Mutating a minibinder against a Bacillaceae HPr protein

The starting design was an 80-residue helical minibinder, set against a mostly helical face of its target, an HPr family phosphocarrier protein from Bacillaceae. All structures and effects described here came from a prediction model, and real binding may differ.

The target sequence: MLISRVIVSLPRGLQSAKNTVDFVTIASSFASEITITYKDVTSRMEIMEIMDLNVKKGQEITIIANGTDEQKALYFLKGFLLGDKGLGDNYKKFNAC

The starting binder: PSKKQLRLAKKVSKFAKKISAIADLLSEDEYDAEMDAYAEEIVDEVSDEDFEYLKRSAGGKYGKIILAALYEIRQKKKAQ

Modelled complex:
């Protein structure tokens, strides 16, 4: 199990429909079980649960990943939240091996 | 599922297919505007039960984005 904190740098945070679906979609590509915590509220990788957190740009969340690919999962999820579009798309290439 | 729920699911699926066909021609702002406009168009006919059905029936990235946009509008209306 790995735990990592990251500041959400996405222009519309994790409250926009697109950003939230993209985040959950990336998370679903890994075998690890992934949850996030924001202001002591823990959320599963469920689109509506995450949108209800109202995470805005500049706010910090904690990502918890537990599984065989937990390090990869955190690497790509943090990259996505930091606004790295190239990194966000590369999870497919990296997981393909 | 009801006849209404099946009709709503078909409408959402049809719109999702339409958007997926042109998604690479749209900017992110245009894409978001199309999703939000469609969600606003149908929001008043979607009950809580209908929304739960659509959640279970949504099969694609674009269908899920439409449902997330619809959810956002529903939550804003409840907050008023």
């Amino acid at each position: 199990m790995l735990i990592s904190r990251v500041i959400v740098s996405l222009p519309r945070g994790l409250q926009s429909a697109k950003n939230t679906v993209d985040f959950v979609t990336i998370a679903s590509s890994f075998a690890s079980e992934i949850t996030i915590t924001y202001k002591d509220v823990t959320s599963r990788m469920e689109i509506m649960e995450i949108m209800d957190l109202n995470v805005k740009k500049g706010q910090e969340i904690t990502i918890i990943a537990n599984g065989t690919d937990e390090q990869k999962a955190l690497y790509f999820l943090k990259g996505f939240l930091l606004g790295d579009k190239g990194l966000g798309d590369n999870y497919k290439k990296f997981n393909a091996c | 599922p009801s006849k209404k729920q099946l009709r709503l699911a078909k409408k959402v699926s049809k719109f999702a297919k339409k958007i997926s066909a042109i998604a690479d021609l749209l900017s992110e702002d245009e894409y978001d505007a199309e999703m939000d406009a469609y969600a606003e168009e149908i929001v008043d006919e979607v009950s809580d039960e209908d929304f739960e059905y659509l959640k279970r029936s949504a099969g694609g990235k674009y269908g899920k984005i439409i449902l997330a946009a619809l959810y956002e509008i529903r939550q804003k209306k409840k907050a008023q």

The binder's second helix met a positively charged patch, with Glu28 and Tyr31 against target Lys18 and Asp32 paired with target Arg12. From the third helix, Phe51 and Lys55 rested on target Met48. The fourth helix covered a nonpolar stretch of the target formed by Ala17, Val21, Ile47, Met48 and Met51.

Round 1 tried D32E+F51Y+Y71H. Asp32 had formed a salt bridge with target Arg12, both rings had leaned on target Met48, and Tyr71 had hydrogen bonded to target Asp52. Predicted affinity was lower. The variant could not be placed reliably, and no single mutation could be blamed.

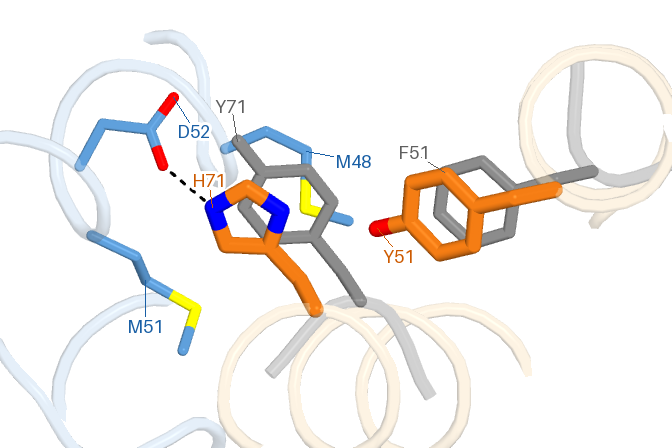
Y71H and F51Y near target Met48, Met51 and Asp52, with old side chains in gray, new ones in orange and target residues in blue. Only one of the repeated predictions is pictured each time, with dashes for its possible hydrogen bonds; only those that persist from model to model count as bonds in the text.

Round 2 made Y71E alone, replacing the ring that touched target Met48 and Asp52. This was predicted to be harmful, and the binder's position became uncertain. Glutamate probably covered the methionine poorly while bringing a negative charge toward the aspartate.

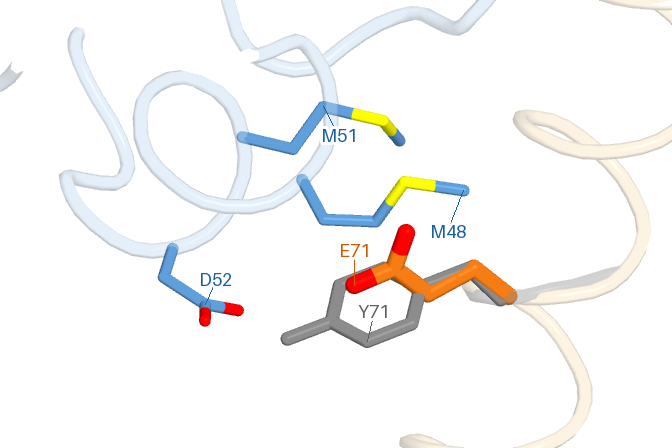
Y71E overlaid on the earlier pose, beside target Met48, Met51 and Asp52.

In round 3, F51M exchanged the other ring on target Met48 for a flexible side chain. The variant was predicted to bind worse and had no dependable placement. Methionine is also nonpolar, so the shape of the ring may have mattered.

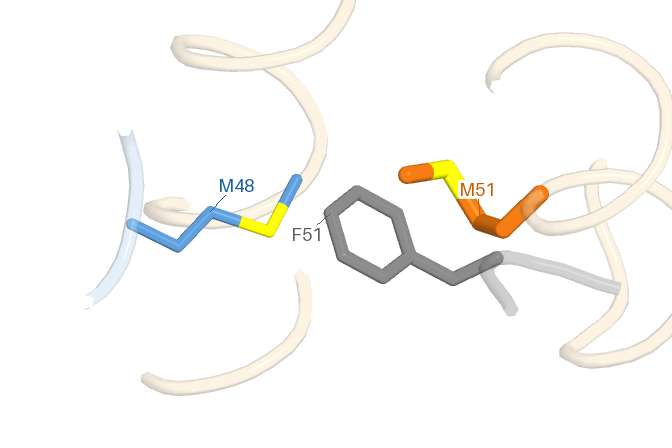
F51M beside target Met48.

Round 4 tested Y31F, removing the hydroxyl from the ring lying against target Lys18. Predicted affinity was much higher, and this design became the current lead. Phe31 lay against the same lysine, so the contacts did not explain the gain. Possibly the hydroxyl had been shielded from water without finding a hydrogen bond partner.

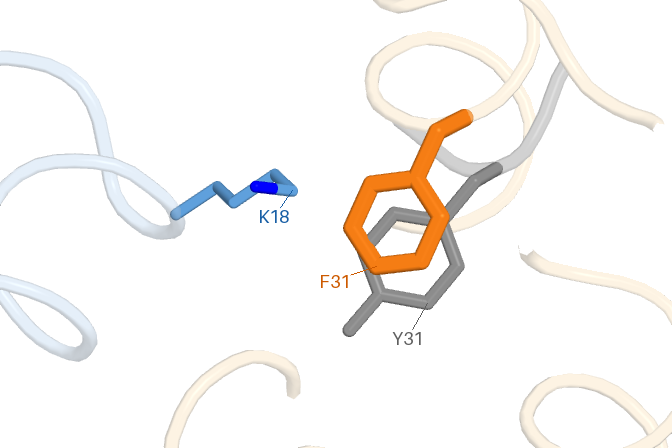
Y31F beside target Lys18.

Round 5 introduced A69P in the fourth helix, where alanine only grazed target Ala17. It was predicted to be very harmful, and no clear binding arrangement emerged. Proline lacks the backbone hydrogen that helical bonding requires, so it probably distorted this central part of the interface.

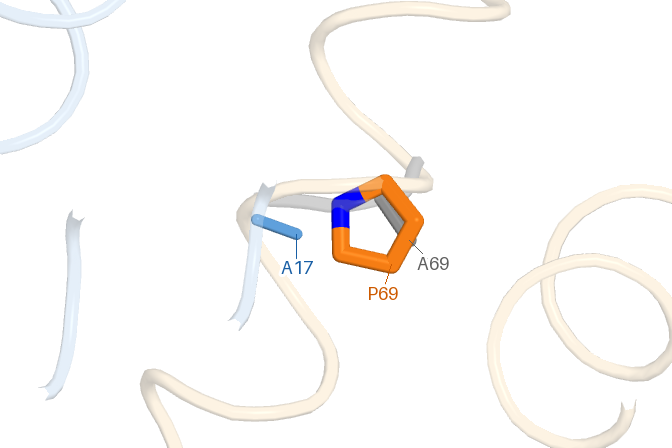
A69P overlaid on the earlier pose, near target Ala17.

In round 6, K61P replaced a loop lysine that paired with target Asp22. The variant was predicted to bind worse than the current lead. Pro61 merely brushed target Val21, apparently a poor exchange for the salt bridge in this pose.

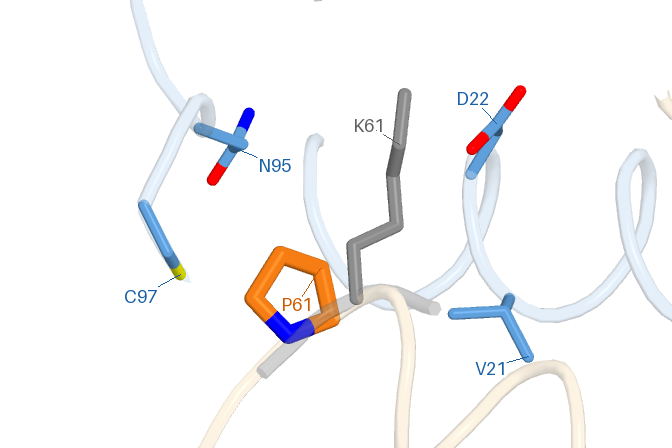
K61P with target Val21, Asp22, Asn95 and Cys97.

Round 7 combined K64E+I65L+Y71K. On the target, Lys64 had touched Val21, Ile65 had touched Ala17, Lys18 and Val21, and Tyr71 had met Met48 and Asp52. Predicted affinity was far lower, with no trustworthy pose. Losing the ring at 71 may have contributed, although the three effects could not be separated.

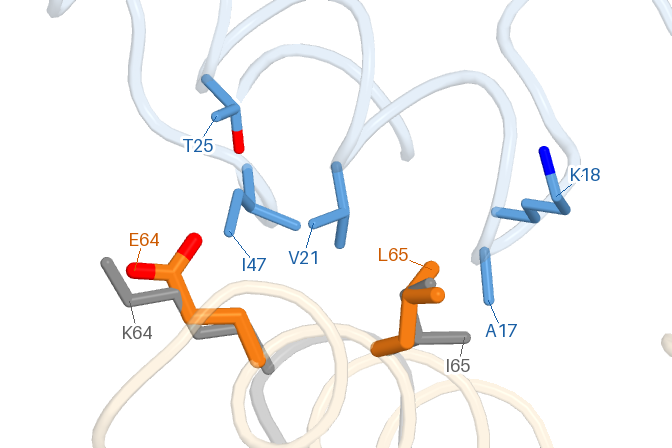
I65L and K64E overlaid on the earlier pose, near target Ala17, Lys18, Val21 and Ile47.

Round 8 made A68K at an alanine tucked against target Ala17 and Met51. The binder was predicted to bind much worse and could not be positioned with confidence. A long, charged side chain probably did not fit that close, nonpolar space.

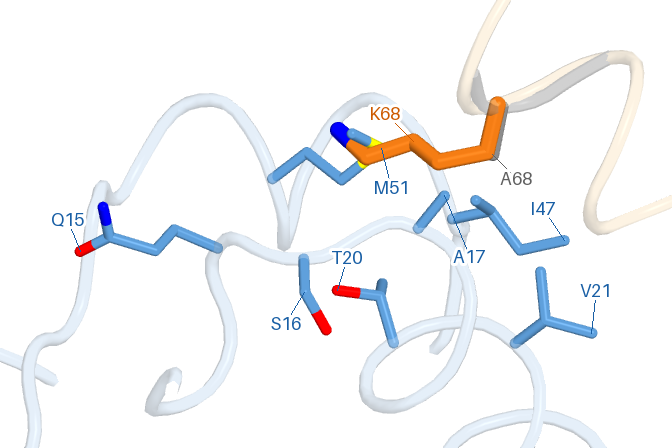
A68K overlaid on the earlier pose, among target residues including Ala17, Val21, Ile47 and Met51.

Round 9 returned to the phenylalanine on target Met48 with F51T. Predicted affinity was lower. Thr51 kept no consistent contact with the target, presumably because it was too short to reach.

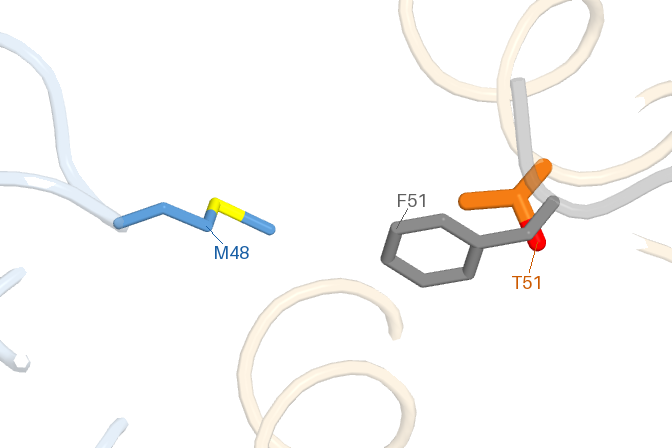
F51T near target Met48.

In round 10, D24P changed a first-helix residue with no regular target contact. The mutation was predicted to be harmless but brought no gain, so it was not kept. Pro24 also stayed clear of the target, which may explain why proline was tolerated here.

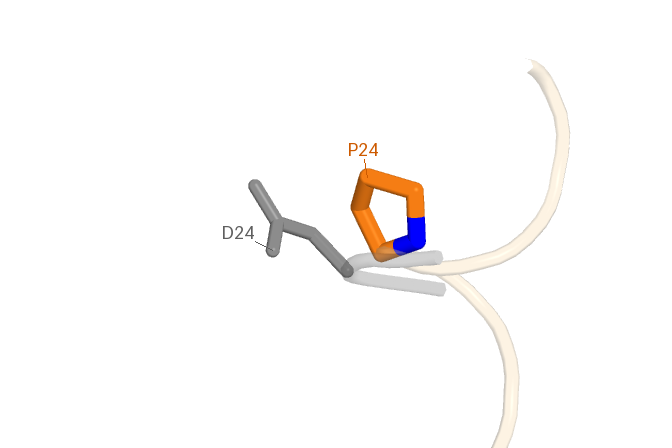
D24P, with no target residue close enough to draw.

Round 11 tried F31K on the ring resting against target Lys18. This was predicted to be strongly harmful. Lys31 held no lasting contact, and although some contacts formed elsewhere, the salt bridges to target Arg12 and Asp22 disappeared. Lost packing and repulsion between the two lysines were plausible causes.

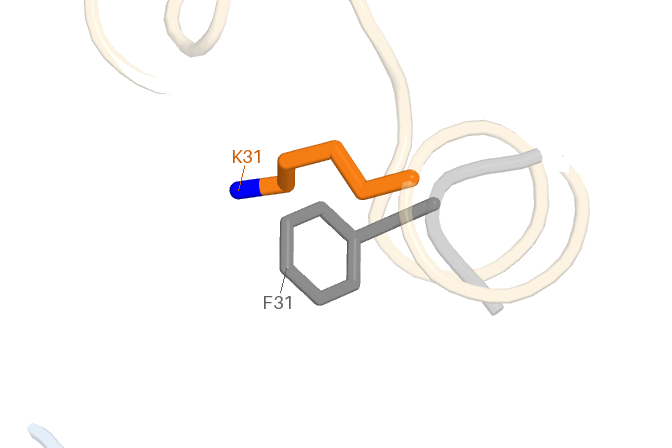
F31K with the old binder overlaid on the new pose and no target residue close enough to draw.

Round 12 combined E34K+K61P+L67S. Glu34 had no persistent target contact, Lys61 paired with target Asp22, and Leu67 skimmed target Met48. The variant was predicted to bind much better and became the current lead, carrying these mutations forward with Y31F.

The binder shifted on the target. Ser67 settled against target Ile47, while Lys34 and Pro61 made no stable contact. Binder Glu28 gained packing on target Arg12 and Lys18 and a hydrogen bond to target Ser16, as binder Lys64 and Ile65 gave up some earlier contacts. The smaller residue at 67 may have allowed this movement, but it was never tested alone. K61P by itself had been predicted to be harmful, so its effect was either outweighed or altered by its companions.

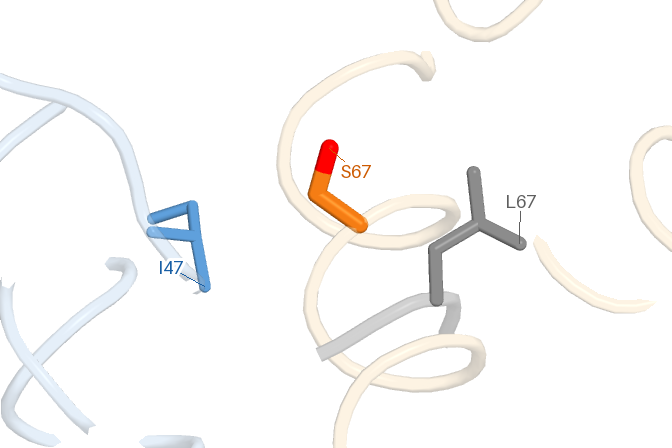
L67S beside target Ile47, with the old binder overlaid on the new pose.

In round 13, F31E replaced the ring that now covered target Ala17 and Lys18. Predicted affinity was much lower. Glu31 formed a salt bridge with that lysine, but binder Glu28 lost its bridge to target Arg12 and its hydrogen bond to target Ser16. Taken with the tyrosine and lysine versions, this suggested that position 31 suited a nonpolar ring better than even a complementary charge.

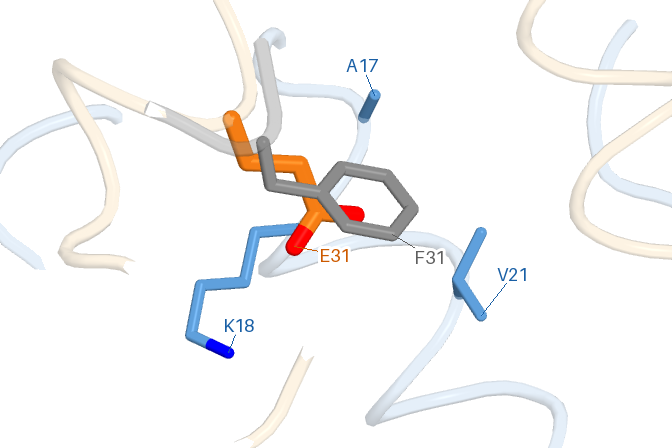
F31E with target Ala17, Lys18 and Val21.

Round 14 made E28S+F31I+Y71L. Glu28 had engaged target Arg12, Ser16, Lys18 and Asn19, Phe31 had covered target Ala17 and Lys18, and Tyr71 had lain on target Met48 and Met51. The combination was predicted to be very harmful and gave no reliable pose. Shrinking all three side chains probably removed too much contact surface.

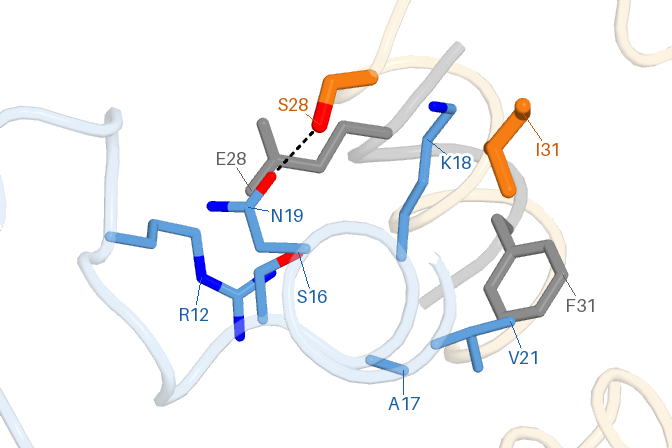
E28S and F31I near target Arg12, Ser16, Ala17, Lys18 and Asn19.

Round 15 tested E28D+K55H+L70M. Glu28 held its polar network around target Arg12, while Lys55 rested on target Met48 and Leu70 just reached it. The variant was predicted to bind far worse. It adopted a different pose, with Asp28 paired to target Lys92 but close to the like charge of target Asp89. His55 stayed on target Met48, and Met70 had no regular contact. The shorter acid may have failed to sustain the old network, though the other mutations could also have been responsible.

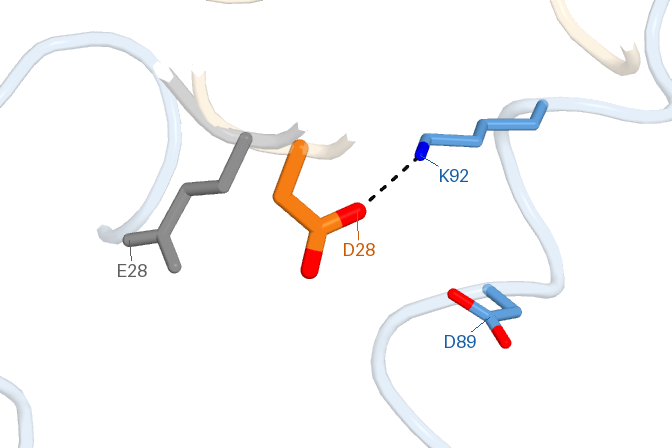
E28D near target Asp89 and Lys92, with the old binder overlaid on the new pose.

In round 16, Y71W enlarged the ring on target Met48 and Met51. Predicted affinity was about the same, and the current lead stayed. Trp71 covered both methionines and added a hydrogen bond to target Asp52, suggesting that either large aromatic could supply the packing.

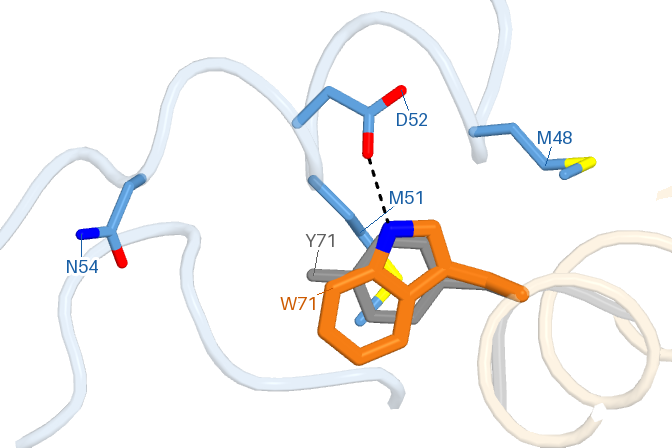
Y71W with target Met48, Met51, Asp52 and Asn54.

Round 17 combined E28R+K64T+R74A. Glu28 had paired with target Arg12, Lys64 had lain across target Val24, Thr25 and Ile47, and Arg74 had touched target Met48 while bridging to Asp52. The set was predicted to be harmless overall and was not carried forward. Arg28 lay against target Pro11, Ser16 and Lys18 and hydrogen bonded to Asn19. Thr64 retained target Ile47, Ala74 lost contact, and binder Asp29 lost its bridge to target Arg12. The arginine's reach and a new hydrogen bond from Tyr71 to the backbone of target Met51 may have offset the missing salt bridges.

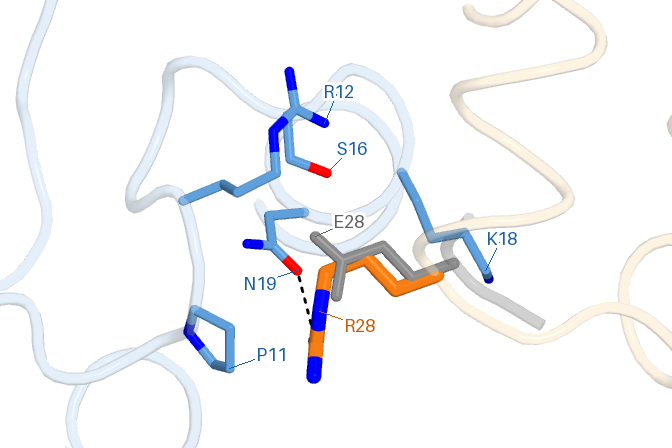
E28R with target Pro11, Arg12, Ser16, Lys18 and Asn19.

Round 18 tried E28P+S67A+R74M, changing the glutamate by target Arg12, the serine on target Ile47 and the arginine at target Met48 and Asp52. Predicted affinity was far lower, and the placement was uncertain. Proline in the second helix was a reasonable suspect, since it could disturb the backbone and offered no polar side chain, but it was not tested separately.

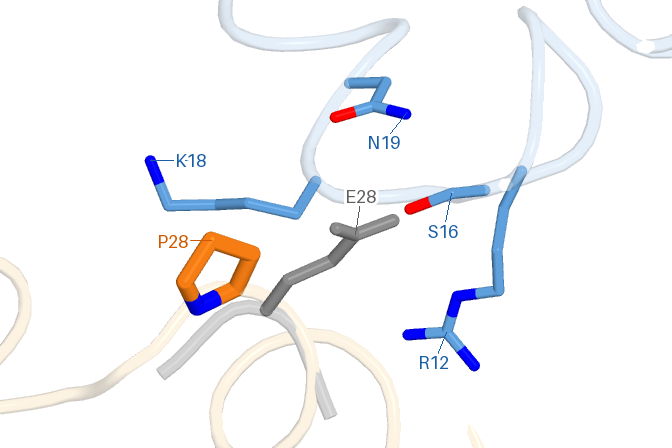
E28P overlaid on the earlier pose, near target Arg12, Ser16, Lys18 and Asn19.

The best design overall came from round 12 and carried Y31F+E34K+K61P+L67S. It was predicted to bind much better than the start, with a confidently modelled interface.

The final sequence: PSKKQLRLAKKVSKFAKKISAIADLLSEDEFDAKMDAYAEEIVDEVSDEDFEYLKRSAGGPYGKIISAALYEIRQKKKAQ

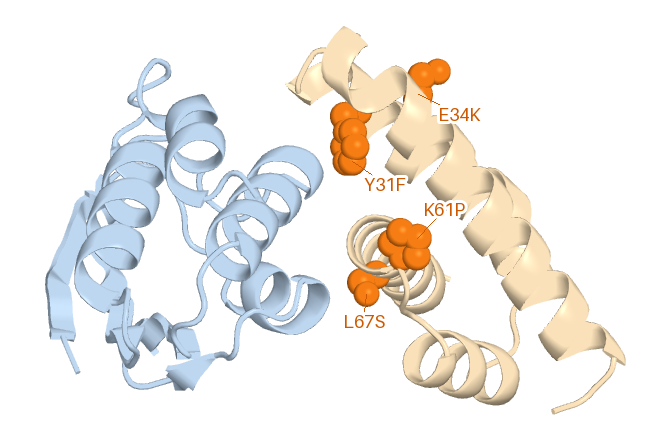
The final complex, with the target in pale blue, the binder in pale orange and the mutated side chains as orange spheres.

The predictions favored a binder that served two regions of this target. Around target Arg12 and Ser16, binder Glu28, Asp29 and Asp32 supplied salt bridges and hydrogen bonds, with Asp32 also reaching the backbone of target Ala17 and Lys18. Position 28 accepted arginine in one combination, so a long polar side chain may have mattered more there than its charge. Alongside, position 31 did best with phenylalanine against target Ala17 and Lys18.

Around target Ile47, Met48 and Met51, the predictions favored phenylalanine at binder position 51, tyrosine or tryptophan at 71, alanine over lysine at 68 and, more tentatively, a small residue at 67. Binder Lys55, Lys64 and Arg74 added packing, though the latter two were replaceable in one combination. The changes to avoid were charges at 31 or 71, a long charged side chain at 68, loss of the ring at 51, and proline within the fourth helix.